# Side-Chain Substitutions in a Nanobody Facing the HK97 gp10 Family Phage Protein

## The chemical problem

The target is an HK97 gp10 family phage protein from Actinomycetes, and the binder is a nanobody. Both chains are numbered sequentially.

Target sequence: MARRGRVTVRVSGRDRLRRRLEDLPEDIGQALRKGVRESAEAVRDDTKRGVRVDTGNLRDNVGIEYEEDGLVATVGWHEDSEYYAVFHERGTRSIPAQPALGPALERERARYRARLTAEVRAVLR

Starting binder sequence: QVKLEESGGGSVQAGGSLRLSCAASGHTFSSYAMGWFRQVPGKEREGVARIRSSDGSTWYADSVRDRFTISQDNAKNTVYLQMNSLKLEDTAIYYCTLEDLDVIGVYGDDFVWGQGTQVTVSS

The site joins a β-strand, target residues Thr8 to Ser12, to a helix running from about Gly102 to Leu116. The strand offers backbone for pairing. The helix mixes acids (Glu106, Glu108), arginines (Arg107, Arg109, Arg113) and greasier side chains (Leu105, Tyr112, Leu116). A binder must therefore satisfy both charges and still bury some hydrophobic surface.

The starting binder does this mostly with CDR3. Its Asp102 and Ile104 pair backbone to backbone with the target strand, Ile104 also packs against the helix, and Glu99 forms a salt bridge with target Arg109. Computation, not experiment, supplies every structure and every binding outcome below.

Each variant is built on the parent sequence, meaning the best design so far.

## p.Gly105Pro/p.Tyr107His

The variant p.Gly105Pro/p.Tyr107His is predicted to make binding weaker, and the parent sequence is retained. Both positions lie in CDR3. In the parent, Gly105 sits lightly against target Ser12, Tyr112 and Arg113, and Tyr107 lies near target Asp15, Arg16 and Arg113. The model gives the new side chains no reliable placement. Proline's rigidity may disturb the loop, although the two substitutions cannot be separated.

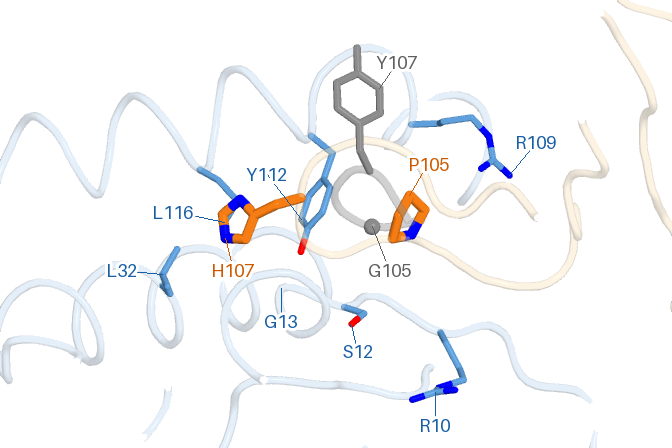
p.Gly105Pro/p.Tyr107His laid onto the earlier design's pose, near target Ser12, Arg109 and Tyr112; old side chains are gray, new ones orange and target residues blue. The close-ups each come from a single predicted structure, whose polar contacts are dashed; some don't hold up in repeat predictions, and the text doesn't count them.

## p.Tyr107Asp/p.Asp109Tyr

For p.Tyr107Asp/p.Asp109Tyr, the annotation is a probably worse binder by prediction, so the parent sequence stands. Tyr107 again gives up its light contacts with target Asp15, Arg16 and Arg113. Asp109, also in CDR3, hydrogen-bonds to target Ser12 and packs against it in the parent. Neither replacement can be placed with confidence. A bulky tyrosine may crowd the spot that the compact aspartate occupies beside Ser12.

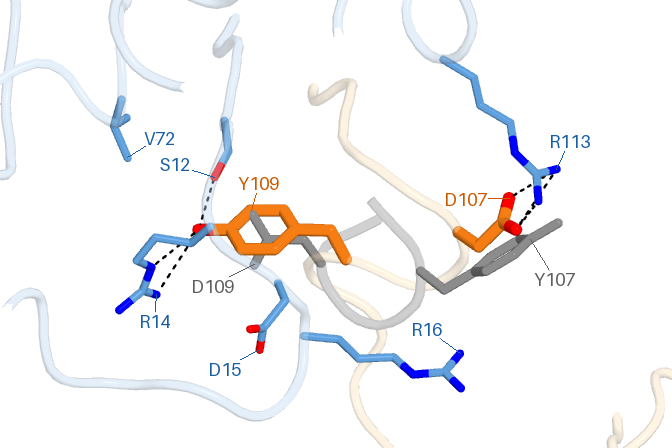
p.Tyr107Asp/p.Asp109Tyr, with target Ser12, Asp15, Arg16 and Arg113 among the residues drawn.

## p.Asp102Ile/p.Tyr107His

Relative to the parent sequence, p.Asp102Ile/p.Tyr107His is predicted to make the binder a poorer binder of the target, and it is not carried forward. Asp102 packs on target Val9 and pairs through its backbone with target Arg10. The variant's pose is too uncertain to show whether this pairing survives. Isoleucine lacks aspartate's polarity and is bulkier, which may not suit this edge of the strand. His107 is present too, so the blame is shared.

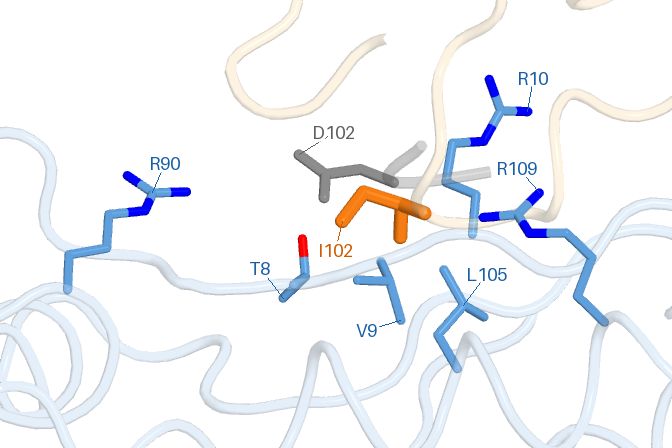
p.Asp102Ile laid onto the earlier design's pose, near target Val9, Arg10 and Arg109.

## p.Ser57Phe/p.Val106Leu

If p.Ser57Phe/p.Val106Leu is introduced, the predicted verdict for binding is improvement, and the variant becomes the parent sequence. Residue 57, in CDR2, has no steady target contact before or after. In CDR3, Val106 only grazes the target, whereas Leu106 packs on target Gly13, Arg14, Asp15 and Leu116. Elsewhere, the backbone of Gly105 gains a hydrogen bond to target Arg113, and binder Asp110 gains a salt bridge with the same arginine. Leucine's greater reach plausibly helps, but Phe57 is not tested alone.

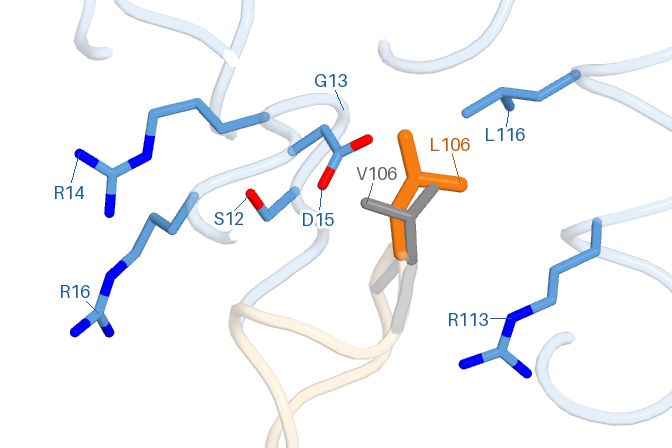
p.Val106Leu, with target Gly13, Arg14, Asp15 and Leu116 among the residues drawn.

## p.Leu101Glu/p.Asp102Asn

The predicted change in binding for p.Leu101Glu/p.Asp102Asn is an increase, and both substitutions enter the parent sequence. Both residues keep their backbone hydrogen bonds, Glu101 to target Arg109 and Asn102 to target Arg10. The pose shifts, however. Binder Arg50 now packs on target Arg109, and binder Arg52 on target Gly102 and Glu106, while Asp109 loses its contacts with target Ser12 and Leu106 leaves target Arg14. The gain may come from this broader CDR2 contact; the contacts do not show which substitution causes it.

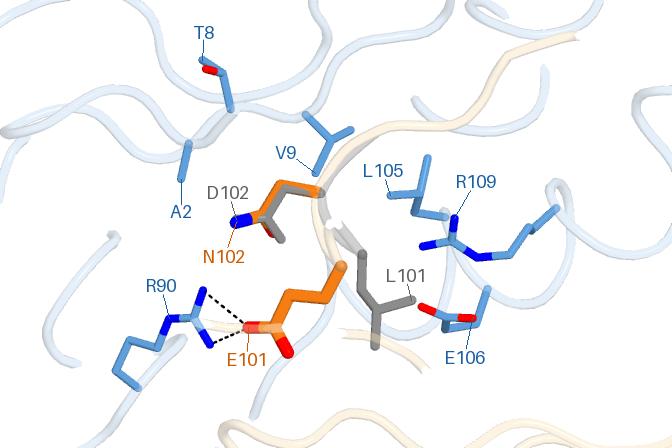
p.Leu101Glu/p.Asp102Asn, with target Val9, Arg90, Glu106 and Arg109 among the residues drawn.

## p.Ser54Asp/p.Glu99Pro/p.Gly105Arg

The model expects p.Ser54Asp/p.Glu99Pro/p.Gly105Arg to make binding much weaker, and the parent sequence is unchanged. Ser54 in CDR2 has no steady contact to lose, and Gly105 only skims target Ser12 and Tyr112. Glu99 does more, packing on target Arg109 and forming a salt bridge with it. None of the three new residues is confidently placed. Proline offers Arg109 neither a charge nor a long, flexible side chain, which may account for part of the loss.

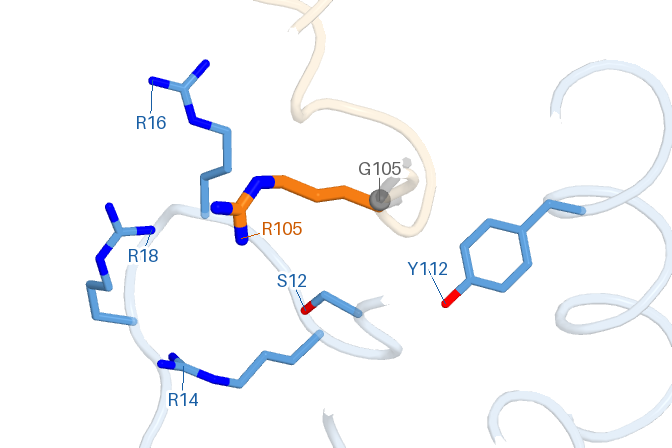
p.Gly105Arg, with target Ser12, Arg14, Arg16 and Tyr112 among the residues drawn.

## p.Arg52Ser/p.Phe57Ser

The annotation for p.Arg52Ser/p.Phe57Ser is a probably much worse binder, again by prediction, and the substitutions are dropped. In the parent, Arg52 packs on target Gly102 and Glu106 and forms a salt bridge with Glu106, despite the like charge of nearby Arg109. Phe57 now packs on target Pro103 and Glu106. Both serines lose steady contact. The pose moves as well: binder Arg50 and Glu99 no longer pack on target Arg109, nor Trp59 on target Ala110, while Asp109 gains packing on target Arg14. Serine is probably too short to replace either side chain.

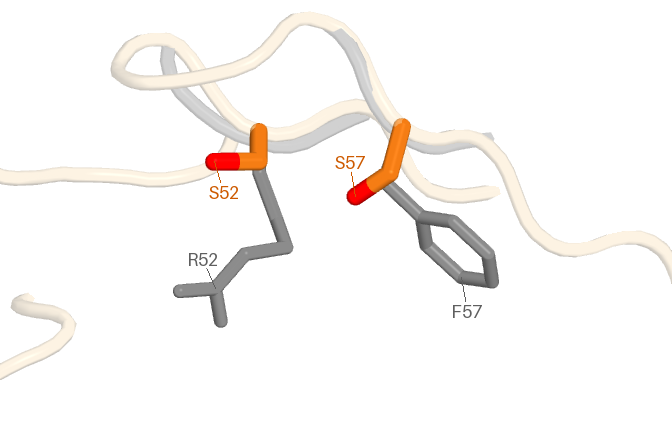
p.Arg52Ser/p.Phe57Ser, with the old binder laid onto the new pose and no target residue close enough to be drawn.

## p.Glu99Ile/p.Asp100Phe

Relative to the parent sequence, p.Glu99Ile/p.Asp100Phe is predicted to make the binder a far poorer binder of the target, and the parent is kept. Glu99 supplies both packing and a salt bridge to target Arg109, and neighbouring Asp100 lies lightly against the same residue. The replacements have no trustworthy pose. Removing two acids at once strips negative charge from beside an arginine, a likely but unproven cause.

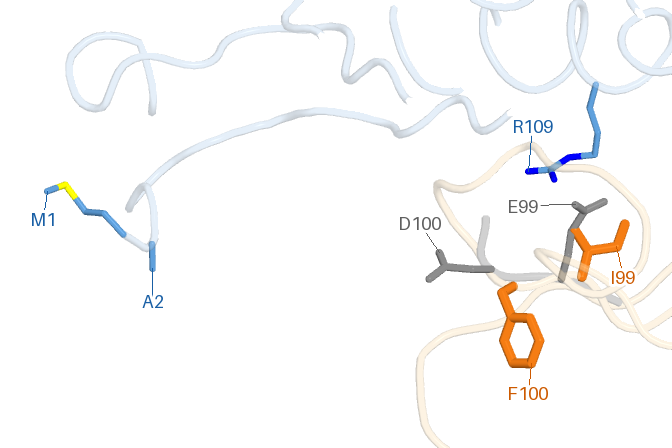
p.Glu99Ile/p.Asp100Phe, with target Met1, Ala2 and Arg109 drawn.

## p.Phe57Gly/p.Leu106Ile

If p.Phe57Gly/p.Leu106Ile is introduced, the predicted verdict for binding is severe impairment, and the parent sequence remains. Gly57 loses the packing of Phe57 on target Pro103 and Glu106. Ile106, by contrast, keeps the parent's packing on target Leu116 and adds Gly13 and Asp15. The missing aromatic side chain at 57 is therefore the more visible deficit, though the pair is never split.

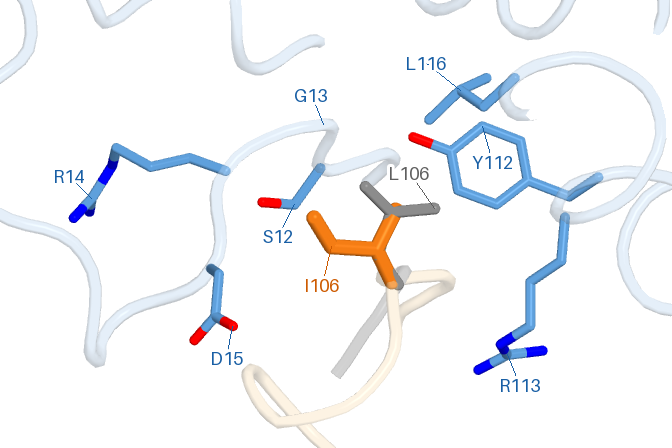
p.Leu106Ile, with target Gly13, Asp15, Tyr112 and Leu116 among the residues drawn.

## p.Asp100Val/p.Leu106Asn

The predicted change in binding for p.Asp100Val/p.Leu106Asn is a large decrease, and neither substitution is carried forward. Asp100 touches target Arg109 only lightly, while Leu106 packs on target Leu116. Contacts for the new side chains cannot be read with confidence. Asparagine's polar amide is a poor match for a leucine partner, which may contribute, as may the loss of the acid at 100.

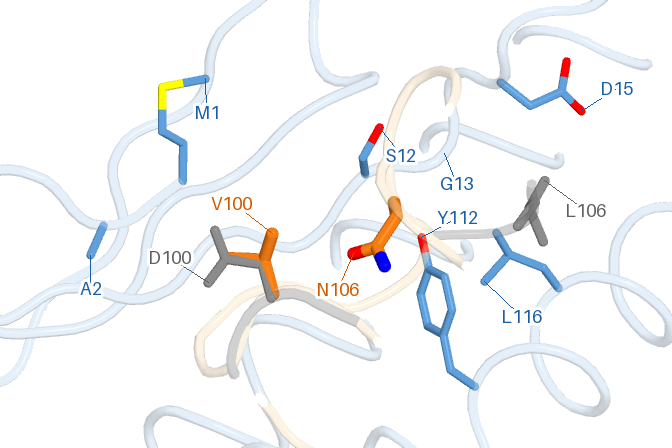
p.Asp100Val/p.Leu106Asn laid onto the earlier design's pose, near target Met1, Ala2, Tyr112 and Leu116.

## p.Phe57Asn/p.Ile104Val

The variant p.Phe57Asn/p.Ile104Val is predicted to make binding much weaker, leaving the parent sequence in place. Asn57 makes no steady contact where Phe57 packs on target Pro103 and Glu106. Val104 keeps its backbone pairing with target Arg10 and Ser12 and still packs on Leu105, Arg109 and Tyr112, but no longer on Val11 or Glu108. Both substitutions shrink hydrophobic surface, a plausible joint reason.

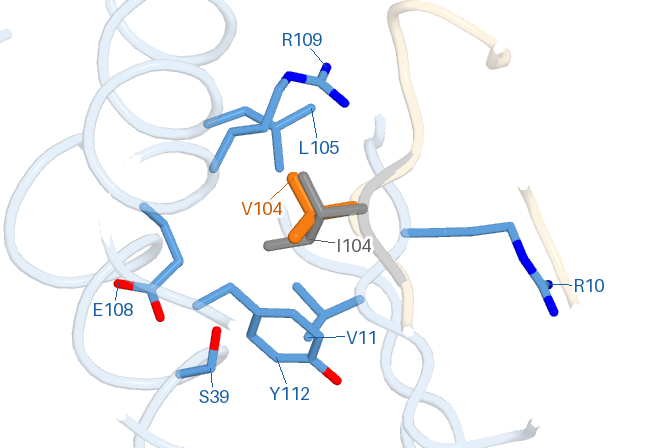
p.Ile104Val, with target Val11, Leu105, Glu108 and Tyr112 among the residues drawn.

## p.Phe29Tyr/p.Glu99Met/p.Tyr107Phe

For p.Phe29Tyr/p.Glu99Met/p.Tyr107Phe, the annotation is a probably better binder by prediction, and the variant becomes the parent sequence. Residue 29, in CDR1, has no steady target contact either way. Met99 gives up the salt bridge with target Arg109 yet still packs on it. Phe107 sits only lightly near target Asp15 and Arg113, where Tyr107 packs on Arg113. Elsewhere, the side chain of binder Arg50 gains a hydrogen bond to the backbone of target Glu106, Arg52 moves away from the like charge of Arg109, and Glu101 loses its backbone hydrogen bond to Arg109. Methionine's long, flexible chain may preserve enough contact to offset the lost charge pair.

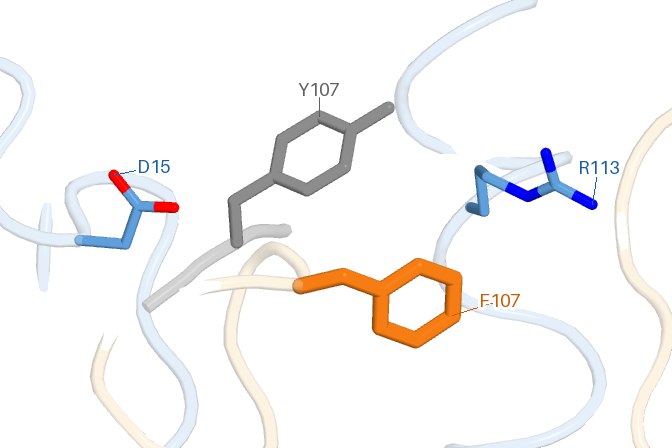
p.Tyr107Phe, with target Asp15 and Arg113 drawn.

## p.Phe57Tyr/p.Ile104Trp/p.Gly105Asp

Relative to the parent sequence, p.Phe57Tyr/p.Ile104Trp/p.Gly105Asp is predicted to make the binder a far poorer binder of the target, so it is set aside. Ile104 is the best-connected residue of the three, pairing with target Arg10 and Ser12 and packing on Leu105, Glu108, Arg109 and Tyr112. The model settles on no clear position for any replacement. Tryptophan is probably too large for the space isoleucine fills, but the other two changes may also cost binding.

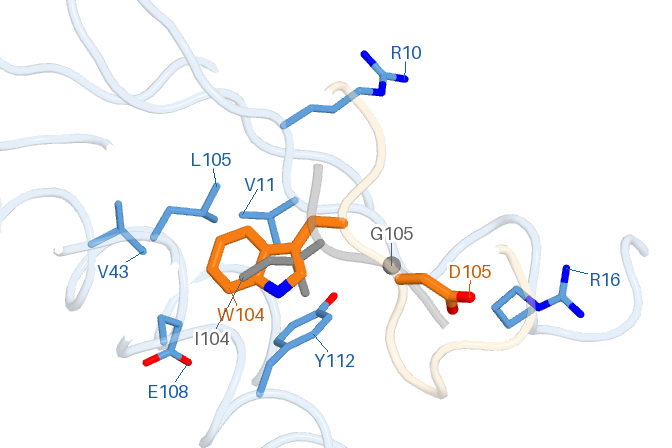
p.Ile104Trp/p.Gly105Asp, with target Arg10, Val11, Leu105 and Tyr112 among the residues drawn.

## p.Asp55Leu/p.Asp100Glu

If p.Asp55Leu/p.Asp100Glu is introduced, the predicted verdict for binding is marked impairment, and the parent sequence holds. Asp55, in CDR2, lies lightly against target Pro99, and Asp100 lightly against target Arg109. The variant's pose is unreliable. Glutamate keeps the negative charge at 100, so charge loss there is no explanation, and such slight contacts do not account for so large a drop.

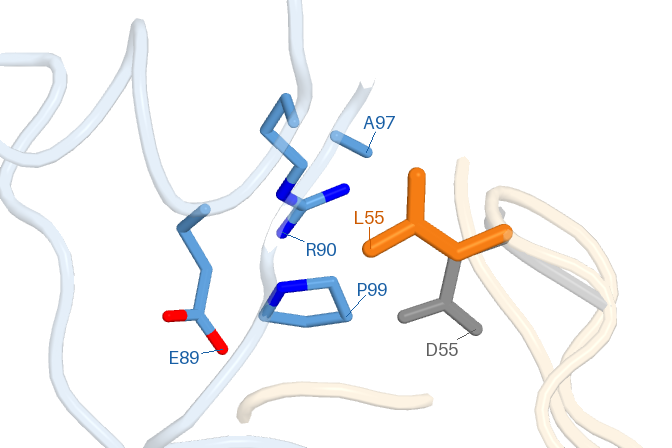
p.Asp55Leu laid onto the earlier design's pose, near target Glu89, Arg90, Ala97 and Pro99.

## p.Ile104Pro/p.Gly105Ser

The predicted change in binding for p.Ile104Pro/p.Gly105Ser is a large decrease, and the parent sequence is again retained. Ile104 stands to lose both its backbone pairing with target Arg10 and Ser12 and its packing on the helix, while Gly105 has only faint contacts with Ser12 and Tyr112. No dependable pose shows what remains. Proline is poorly suited to strand pairing, the likeliest reason, though Ser105 is not excluded.

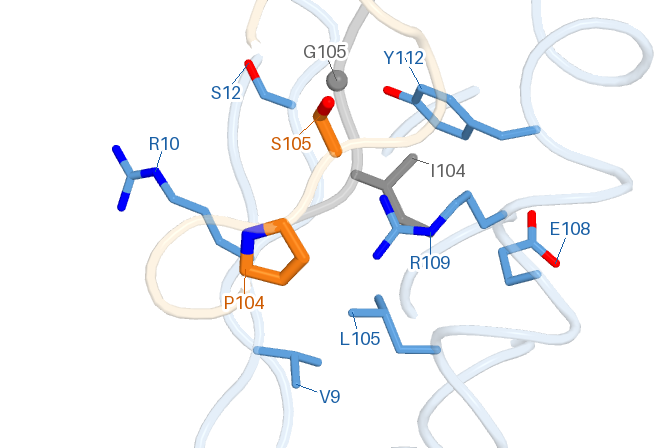
p.Ile104Pro/p.Gly105Ser laid onto the earlier design's pose, near target Arg10, Ser12, Leu105 and Tyr112.

## p.Ser31Gly/p.Ala33Thr/p.Phe111Tyr

The variant p.Ser31Gly/p.Ala33Thr/p.Phe111Tyr is predicted to make binding stronger, and all three substitutions are adopted. In CDR1, Ala33 merely brushes target Glu106, whereas Thr33 hydrogen-bonds to it and packs on it. Gly31 loses a faint contact with target Arg90, and binder Glu101 loses its salt bridge with that arginine. Residue 111, in CDR3, stays lightly against target Arg109. Threonine's added hydroxyl probably suits the acidic Glu106, but its share of the gain is not isolated.

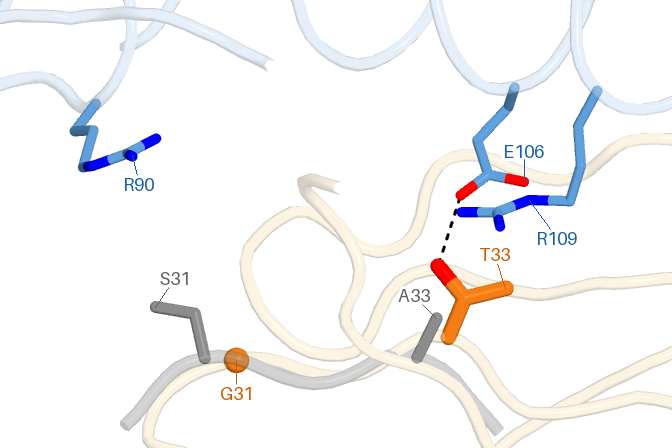
p.Ser31Gly/p.Ala33Thr, with target Arg90, Glu106 and Arg109 drawn.

## The final design

The last variant is the overall best, predicted to bind far better than the starting design, with a confidently modelled interface.

Final binder sequence: QVKLEESGGGSVQAGGSLRLSCAASGHTYSGYTMGWFRQVPGKEREGVARIRSSDGFTWYADSVRDRFTISQDNAKNTVYLQMNSLKLEDTAIYYCTLMDENVIGLFGDDYVWGQGTQVTVSS

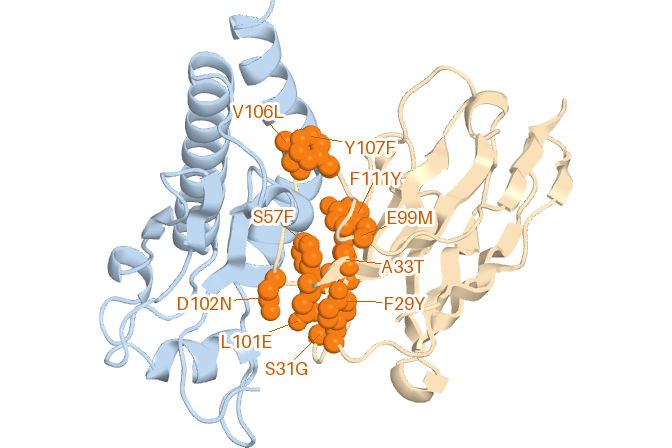
The whole final complex, with the target in pale blue, the binder in pale orange and the side chains that differ from the start as orange spheres.

## What this target wants from a binder

The predictions favor a CDR3 that pairs with the target strand while CDR1 and CDR2 hold the helix. At the centre is Ile104, which pairs with target Arg10 and Ser12 and packs on the helix. Valine, tryptophan and proline there all appear in much poorer variants, always with other changes. Position 102 favors a small polar residue, asparagine in the final design, over isoleucine.

Around target Glu106, the predictions favor basic side chains at 50 and 52 and a small hydroxyl residue at 33. Phenylalanine at 57 adds packing on target Pro103 and Glu106; serine, glycine and asparagine lose that contact, and even tyrosine fails in company. Near target Arg109, position 99 tolerates exchange of its acid for long, flexible methionine, but not, in the combinations tested, for proline or isoleucine. Aspartate is the safer choice at 100, since phenylalanine, valine and glutamate all accompany large losses.

At 106, leucine suits the patch near target Leu116 better than polar asparagine; isoleucine remains unresolved. At 107, phenylalanine appears in a better variant, histidine and aspartate only in worse ones. Gly105 is best left alone, as proline, arginine, aspartate and serine all coincide with predicted losses. Since most substitutions arrive together, these preferences are guides to the next design rather than isolated effects.